# Nanobody mutations at an interface with Soj

The target is the bacterial sporulation initiation inhibitor protein Soj, an ATPase of the ParA family. The site is a patch of helix and loop surface, and the binder is a 124-residue nanobody (VHH).

Target sequence: MGKIIAITNQKGGVGKTTTSVNLSACVAEAGRRTLIIDIDPQGNATSGLGAADFRHTVYEVLLGSIGAEQAVVDTGFDGLKLIPSGIALAGAEIELVGLDEREGLLKAALSKLRDSFDYIFVDCPPSLGLLTLNALTAADSVLVPIQCEYYALEGVGQLMNTVKLVRRKLNPNLAVEGIVLTMFDARTNLGAQVVSEVRKHFPKEAFEAVIPRNVRLSEAPSYGIPIHRYDARCNGTAAYRALAAELIGRNEGKAR

Starting nanobody: QVQLQESGGGLVQAGGSLRLSCAASGRTYSIVLMGWFRQAPGKEREFVAAVIWYNGKTYYADSVKGRFTISRDNAKNTVFLQMNSLKPEDTAVYYCAGAEGAPGLDEPEKYDYWGKGTQVTVSS

Predicted structure:
């Protein structure tokens, strides 16, 4: 039964979608059957994977008008499949609020699909609304990209409080997968200080892999190609491959 | 490695059309980007068009937008360049190129594989 990992941060621009796309692609490259679900109305993970001309989106899945498997599309990248976002999702919170078990819609929709994948990633909107709550209610764990900036520790603290609230009210099994520091600039003292402080305060949660500020990571989405195929030799690719290996190692352990 | 073979070049009157084909063989799985470049006598090789292998997104030089269409057939590992409304300044050797990444899709030095080229001549 595949593991569902929600990728979330309430701040925009912190590398959330970049991490969703590139971590899922590198986990798939490592031989795991991988699904990414784009539940963000902006649809940046969908466009970052070059998806177009799809008939169904996560919106119909949440409404229950189709089975989740009917919305799965092939990305063309080995081992990676997608449930895309669409423009209709922008009004979804209004339409979904009246439904029974409105926070559990994604969980119910994914119940049988989990057997088809080793890892399922959910790219959440940068807000704590009904769409994000659906992802957190369905998820086994949350992975949190945090930009290397002065207020990073405060952001982690706020997110941990959100996890506690969701765990108490909606999903008692929700765990923290980890914290991924993003947009690291090795040329500055601030970046190194932030990495050191987050690791000091969250030694179990902080991933060793750190995602650099990298022009190739910024370029790739406009071409619809994850970083490992966009530019296999850039620092962004090395970082997301390292992150994928670390994630797999945390979840599968090394068997002897 | 990947090998590329162009076909479809020739002589055509201004305003006419030609369709170039480029067949890829070998380790075609490694290809991310296919492109067309051209080189007129005494000039540097210039970008014409490119297509992202995975999703079919296309890119064109300003000089050919609206007149040329790049397309692909993934089942046959083939890329096409449909050239309409041809002008004498389109006269060049046209090269098919393939790349294992996409940065600098309009830069010839970013492409890893090249065909031998096919001559296109547009008469007045």
């Amino acid at each position: 039964m595949g593991k569902i990992i929600a990728i979330t941060n309430q701040k925009g621009g912190v590398g959330k979608t970049t991490t969703s796309v590139n971590l899922s692609a590198c986990v798939a490259e490592a031989g795991r059957r991988t699904l990414i679900i784009d539940i963000d109305p902006q649809g940046n993970a969908t466009s970052g994977l070059g998806a177009a001309d799809f008939r169904h989106t996560v919106y119909e899945v949440l409404l229950g008008s189709i089975g989740a498997e009917q919305a799965v599309v092939d990305t063309g990248f080995d081992g990676l499949k997608l449930i895309p976002s669409g423009i209709a999702l922008a009004g979804a919170e209004i339409e979904l609020v009246g439904l029974d078990e409105r926070e559990g819609l994604l969980k119910a929709a994914l119940s049988k699909l989990r057997d088809s994948f080793d890892y399922i990633f959910v790219d959440c909107p940068p807000s704590l609304g009904l769409l994000t709550l659906n992802a957190l209610t369905a998820a086994d764990s949350v992975l949190v990209p945090i930009q290397c900036e002065y207020y990073a520790l405060e952001g982690v603290g706020q997110l941990m409080n959100t996890v506690k609230l969701v765990r108490r009210k909606l999903n008692p099994n929700l765990a923290v997968e980890g914290i991924v520091l993003t947009m690291f600039d090795a040329r500055t003292n601030l970046g190194a200080q932030v990495v050191s402080e987050v690791r000091k305060h969250f030694p179990k949660e902080a991933f060793e892999a750190v995602i650099p500020r990298n022009v190739r990571l910024s370029e790739a989405p406009s071409y619809g190609i994850p970083i490992h195929r966009y530019d296999a030799r850039c620092n962004g690719t090395a970082a997301y491959r390292a992150l994928a290996a670390e994630l797999i190692g945390r979840n599968e352990g090394k068997a002897r | 490695q990947v090998q590329l073979q162009e076909s479809g070049g020739g002589l055509v009157q201004a305003g006419g059309s030609l369709r170039l084909s480029c067949a890829a063989s070998g380790r075609t799985y490694s290809i991310v980007l296919m492109g067309w470049f051209r080189q007129a006598p005494g000039k540097e090789r210039e970008f014409v068009a490119a297509v992202i292998w995975y999703n079919g997104k296309t890119y064109y030089a300003d000089s050919v937008k609206g007149r040329f269409t790049i397309s692909r057939d993934n089942a046959k590992n083939t890329v096409f360049l449909q050239m309409n409304s041809l002008k004498p300044e389109d006269t060049a050797v046209y090269y098919c190129a393939g790349a294992e990444g996409a940065p600098g899709l309009d830069e010839p030095e970013k492409y890893d594989y090249w065909g031998k080229g096919t001559q296109v001549t547009v008469s007045s």

Structures and binding effects alike come from a predictive model and its scoring of the interface, not from measurement. Numbering is sequential along each chain and follows no antibody scheme. Residues belong to the nanobody unless assigned to the target.

In the starting design, CDR1 addresses target R229 through V32 and the backbones of Y29 and S30. CDR2 spans target G50, F77, S222 to I225, and R229, while CDR3 meets target R216, Y223 and Y230. Each trial mutates the best design so far, called the incumbent, and is compared with it.

## Trial 1: A102W+K110W

The CDR3 pair A102W+K110W is predicted to impair binding severely and is discarded. In the incumbent, A102 lies against target Y230 and shares a backbone hydrogen bond with it, while K110 sits near the like-charged target R216. The variant cannot be placed reliably, so its contacts are unknown. Tryptophan may be too bulky for position 102, but neither mutation is tested alone.

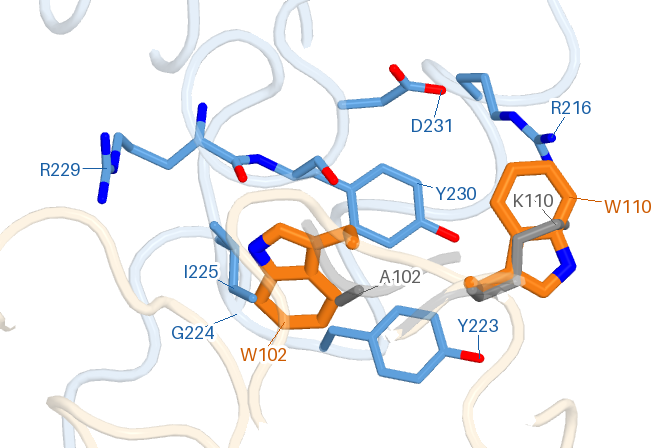
A102W+K110W overlaid on the incumbent's pose, with old side chains in gray, new ones in orange, and target residues including R216, Y223 and Y230 in blue. The close-ups each come from a single predicted structure, whose polar contacts are dashed; the text counts only contacts that most of the models share.

## Trial 2: M34I+P103V

With M34I+P103V, predicted affinity is higher, and the variant becomes the incumbent. Position 34 in CDR1 has no consistent target contact before or after. In CDR3, valine keeps proline's packing against target R216 and Y230 and also reaches target D231. This broader fit is a plausible source of the gain, although an indirect effect of M34I cannot be excluded.

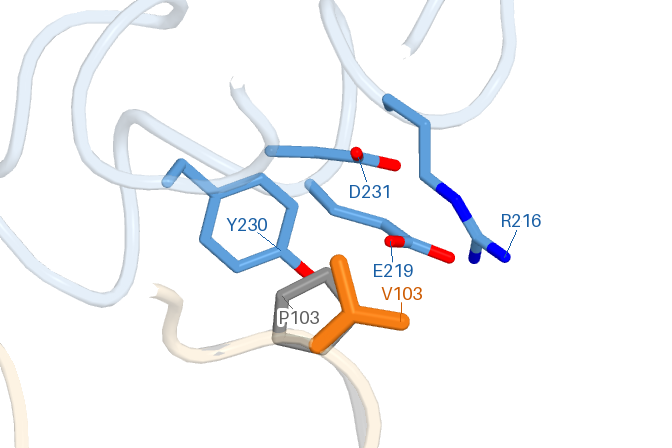
P103V beside target R216, E219, Y230 and D231.

## Trial 3: T28I+Y29S

T28I+Y29S, in CDR1, is predicted to be beneficial, and both mutations are carried forward. Neither residue at position 28 engages the target steadily. Serine at 29 makes the same hydrogen bond to target R229 as tyrosine, through the backbone. The contacts do not explain the gain or show which mutation supplies it.

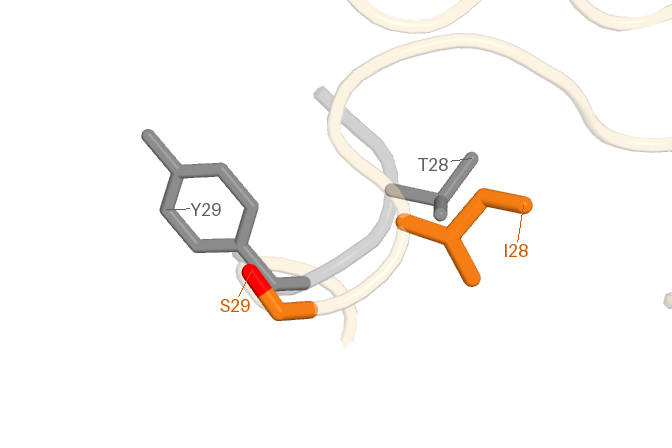
T28I+Y29S, with no target residue near enough to be drawn.

## Trial 4: V32F+A102D

The V32F+A102D variant is expected to be a much weaker binder and is not kept. V32 in CDR1 ordinarily rests against target R229, and A102 in CDR3 against target Y230, but the variant has no dependable pose. A large ring at 32 or a charge at 102 could disrupt these close contacts; the trial cannot separate the two.

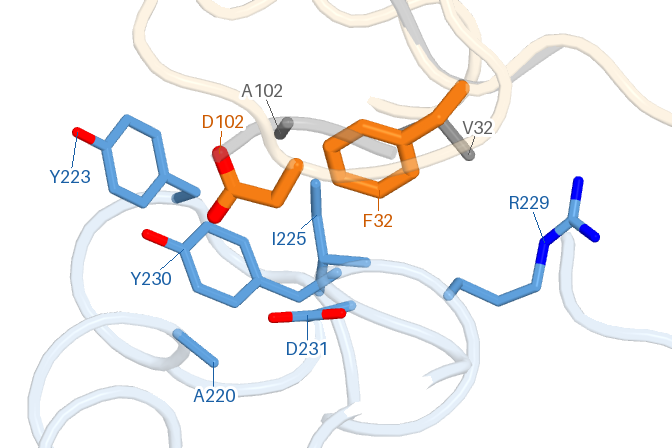
V32F+A102D overlaid on the incumbent's pose, near target Y223, I225, R229 and Y230.

## Trial 5: V32Q

Predicted affinity is far lower with V32Q, so valine stays. Glutamine still touches target R229 and adds target I225, but the hydrogen bond from Y54 to target R229 disappears. A longer polar side chain probably suits this spot poorly, since an amide gives up favorable contacts with water when it lies against nonpolar atoms.

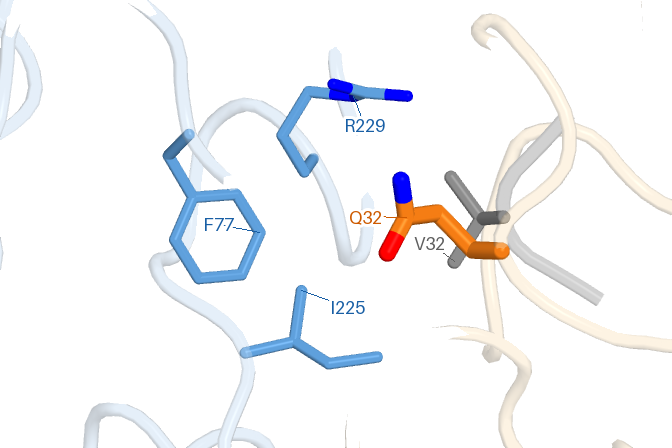
V32Q with target F77, I225 and R229.

## Trial 6: Y59D+V103T

Y59D+V103T is predicted to be strongly deleterious and is dropped. In CDR2, Y59 packs against target Y223, whereas aspartate finds no lasting contact. Threonine, close to valine in shape, preserves the contacts of position 103 with target R216, Y230 and D231. Lost aromatic packing is the likelier cause, though added polarity at 103 may contribute.

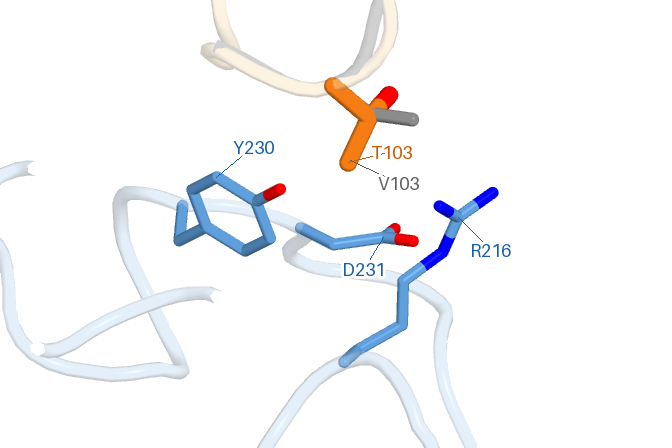
V103T with target R216, Y230 and D231.

## Trial 7: Y54F

Y54F is predicted to be neutral, and the incumbent stands. This CDR2 tyrosine lies against target G76, F77 and R229 and hydrogen-bonds to the arginine. Phenylalanine retains only the packing with target F77 and R229, and the S30 backbone also loses its bond to that arginine. The hydroxyl therefore appears dispensable.

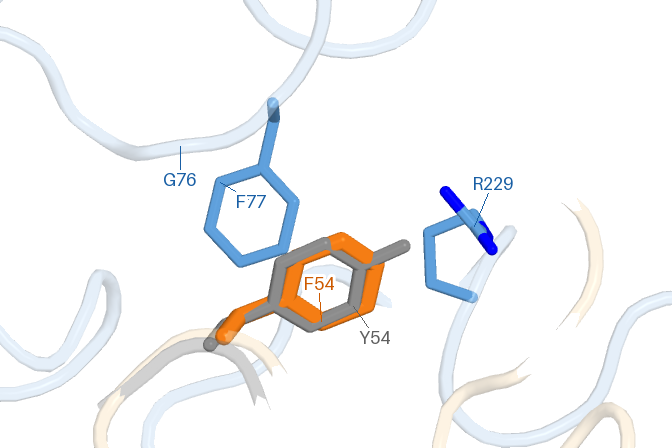
Y54F beside target G76, F77 and R229.

## Trial 8: Y54N

Y54N leaves predicted affinity about the same and is not adopted. Asparagine gives up tyrosine's contacts with target R229, stays against target G76 and F77, and forms a hydrogen bond to the glycine's backbone. The new bond may offset the loss, or the ring may contribute little in the first place.

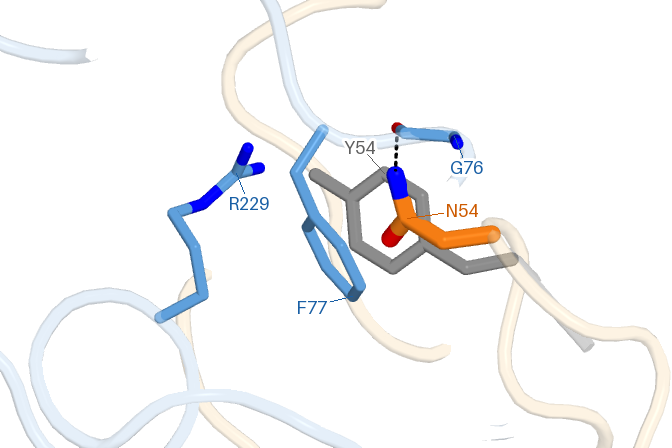
Y54N beside target G76, F77 and R229.

## Trial 9: V103R

V103R is markedly inferior by the score, and valine is retained. Arginine keeps the packing against target R216, Y230 and D231, with a salt bridge to the aspartate and a backbone hydrogen bond to the tyrosine. However, it also brings positive charge close to target R216. Repulsion and the cost of confining a long side chain plausibly outweigh the added bonds.

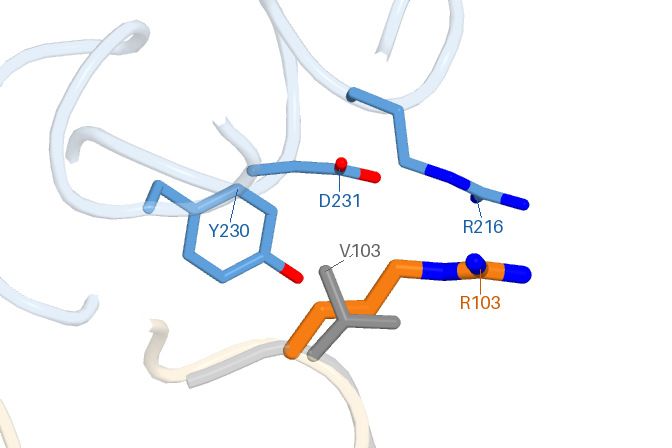
V103R with target R216, Y230 and D231.

## Trial 10: L105K

The CDR3 mutation L105K is predicted to impair binding and is set aside. Like leucine, lysine lies against target Y223. It also hydrogen-bonds to that tyrosine, and A102 gains a contact with it. The aromatic surface nevertheless seems to favor a nonpolar partner, perhaps because one hydrogen bond does not repay the partial burial of a charge.

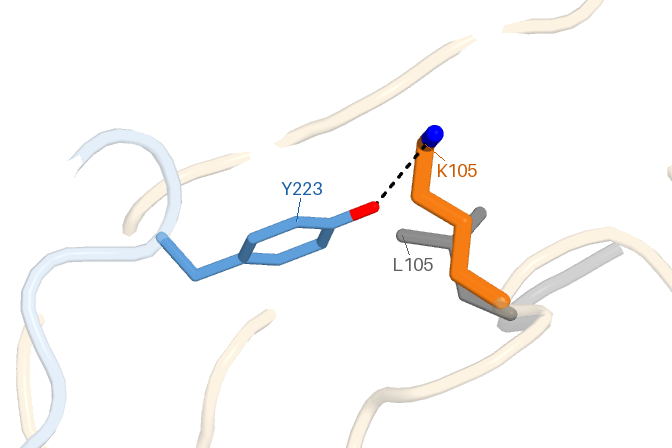
L105K next to target Y223.

## Trial 11: K57W+G101L

With K57W+G101L, predicted affinity is much lower, and neither mutation is kept. In CDR2, tryptophan trades lysine's hydrogen bond to the target S222 backbone for packing against target G50 and S222 to G224. In CDR3, G101 only grazes target R229 and Y230, whereas leucine presses on both and on target A232.

Other contacts shift as well. V32 reaches target I225, and Y59 and A102 gain hydrogen bonds to the backbones of target S222 and R229, respectively. Meanwhile, S29 and Y54 lose their bonds to target R229, and I52 leaves target Y223. The added bulk, at one position or both, appears to push the loops into a poorer arrangement.

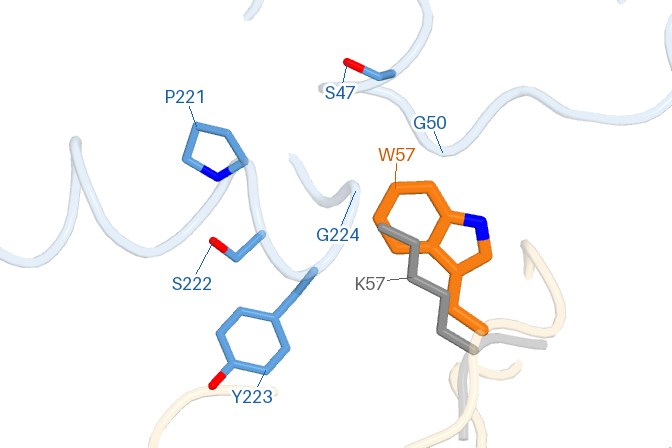
K57W with target residues including G50, S222, Y223 and G224.

## Trial 12: Y54S

Y54S is predicted to improve binding and gives the new incumbent. Of tyrosine's contacts with target G76, F77 and R229, serine keeps only the packing against the phenylalanine, and the backbone bond from S30 to target R229 is lost. As with Y54F and Y54N, the tyrosine's hydrogen bond seems unnecessary. A very small residue may let CDR2 settle more comfortably, but the contacts alone do not account for the gain.

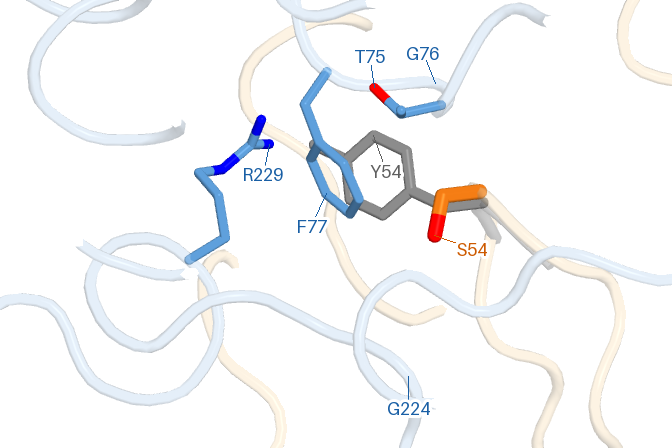
Y54S with target T75, G76, F77, G224 and R229.

## Trial 13: V103K

The V103K variant is expected to be a weaker binder, so the incumbent is unchanged. Lysine behaves much as arginine does, preserving valine's packing and adding a salt bridge to target D231 and a backbone bond to target Y230. Its charge likewise sits near target R216, which supports the inference that cations are poorly tolerated here.

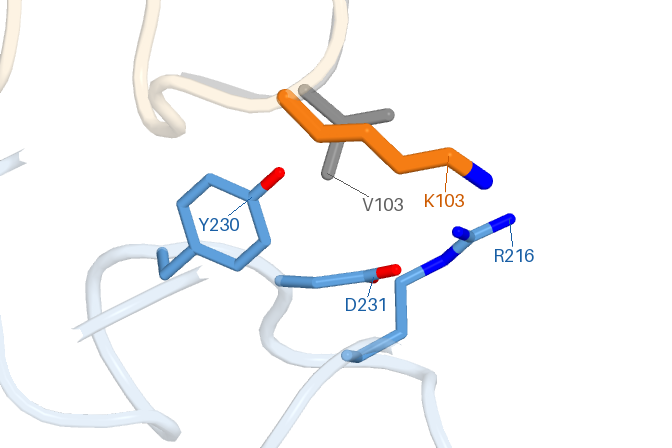
V103K with target R216, Y230 and D231.

## Trial 14: I31T+N55S

I31T+N55S is inferior by the score and is not carried forward. Position 31 in CDR1 merely brushes target R229 with either residue. In CDR2, serine stays against target G50 but lacks asparagine's hydrogen bonds to the backbone of target Y223 and G224, while S30 regains its backbone bond to target R229. Serine's shorter reach probably explains the decline, although N55S is not tested alone.

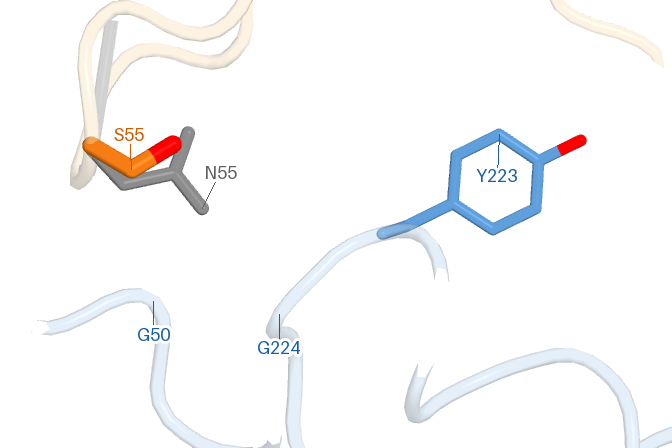
N55S beside target G50, Y223 and G224.

## Trial 15: S29A

Predicted affinity is essentially unchanged by S29A, and serine remains. The hydrogen bond to target R229 persists with alanine, as it does with tyrosine and serine. This fits a CDR1 position that engages the target through its backbone and has no need of a hydroxyl.

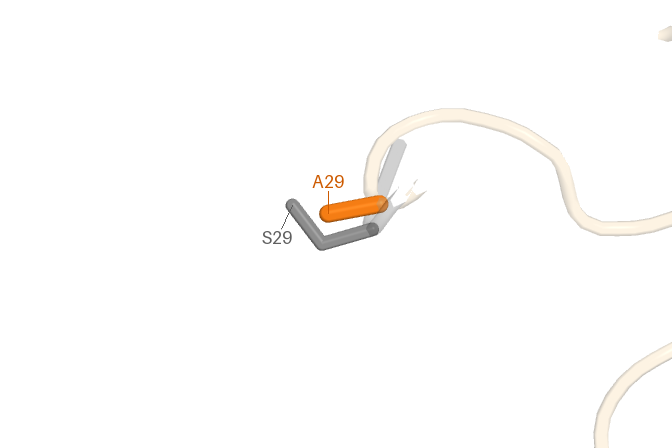
S29A, with no target residue near enough to be drawn.

## Trial 16: V32E

V32E is predicted to be deleterious and is rejected. Valine in this incumbent touches target I225 and R229; glutamate keeps both contacts and forms a salt bridge with the arginine. The CDR1 backbone bond to target R229 moves from S29 to I31, and I52 loses contact with target I225. As with glutamine, a longer polar side chain seems to disturb its neighbors, and charge pairing does not compensate.

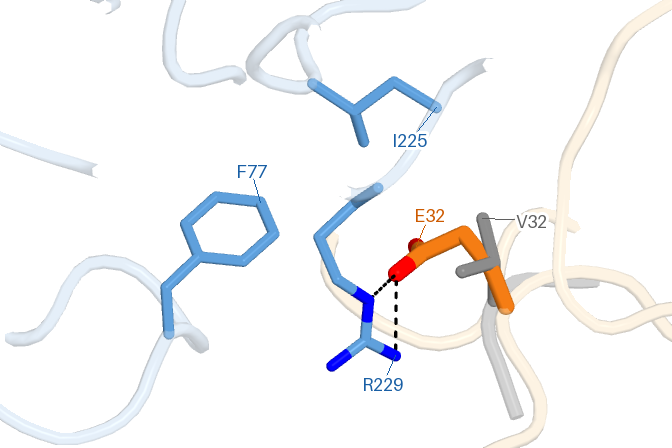
V32E with target F77, I225 and R229.

## The resulting design

The best design is the incumbent from trial 12, which carries T28I+Y29S+M34I+Y54S+P103V. Its predicted affinity is far higher than that of the starting nanobody, and its interface is modelled with confidence.

Final nanobody: QVQLQESGGGLVQAGGSLRLSCAASGRISSIVLIGWFRQAPGKEREFVAAVIWSNGKTYYADSVKGRFTISRDNAKNTVFLQMNSLKPEDTAVYYCAGAEGAVGLDEPEKYDYWGKGTQVTVSS

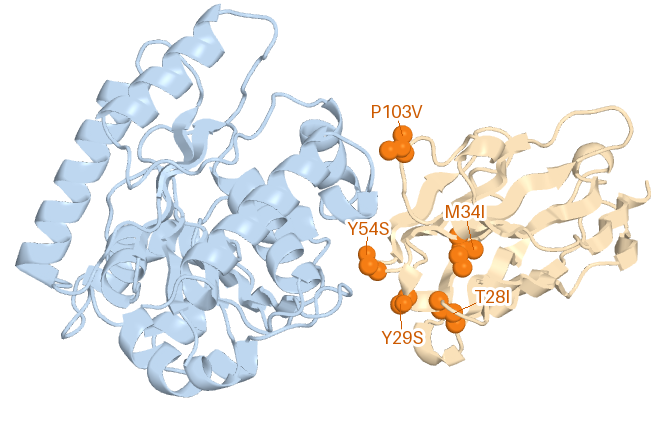
The whole final complex, with the target in pale blue, the nanobody in pale orange, and side chains that differ from the start as orange spheres.

## What this target wants from a binder

The predictions favor uncharged packing around target Y223, I225, R229 and Y230. I52, Y59 and L105 supply aliphatic and aromatic partners for target Y223. Compact residues suit the rest: V32 against target I225 and R229, A102 against target Y230, and V103 among target R216, Y230 and D231. At position 54, beside target F77, serine is preferred to asparagine or either aromatic residue tried.

The favored hydrogen bonds all involve backbone atoms. The polar residues N55 and K57 bond to the main chain of target S222 to G224, while S29 and A102 use their own backbones to engage target R229 and Y230. Evidence for the side chains at 55, 57, 59 and 102 comes only from paired mutations and is less certain.

The predictions disfavor long polar residues at 32 and positive charge at 103 or 105, even when a salt bridge or hydrogen bond results. More tentatively, they argue against bulky replacements at 57, 101 and 102, and against aspartate at 59 or 102. At this site they favor a compact fit that preserves existing packing over a mere increase in contacts.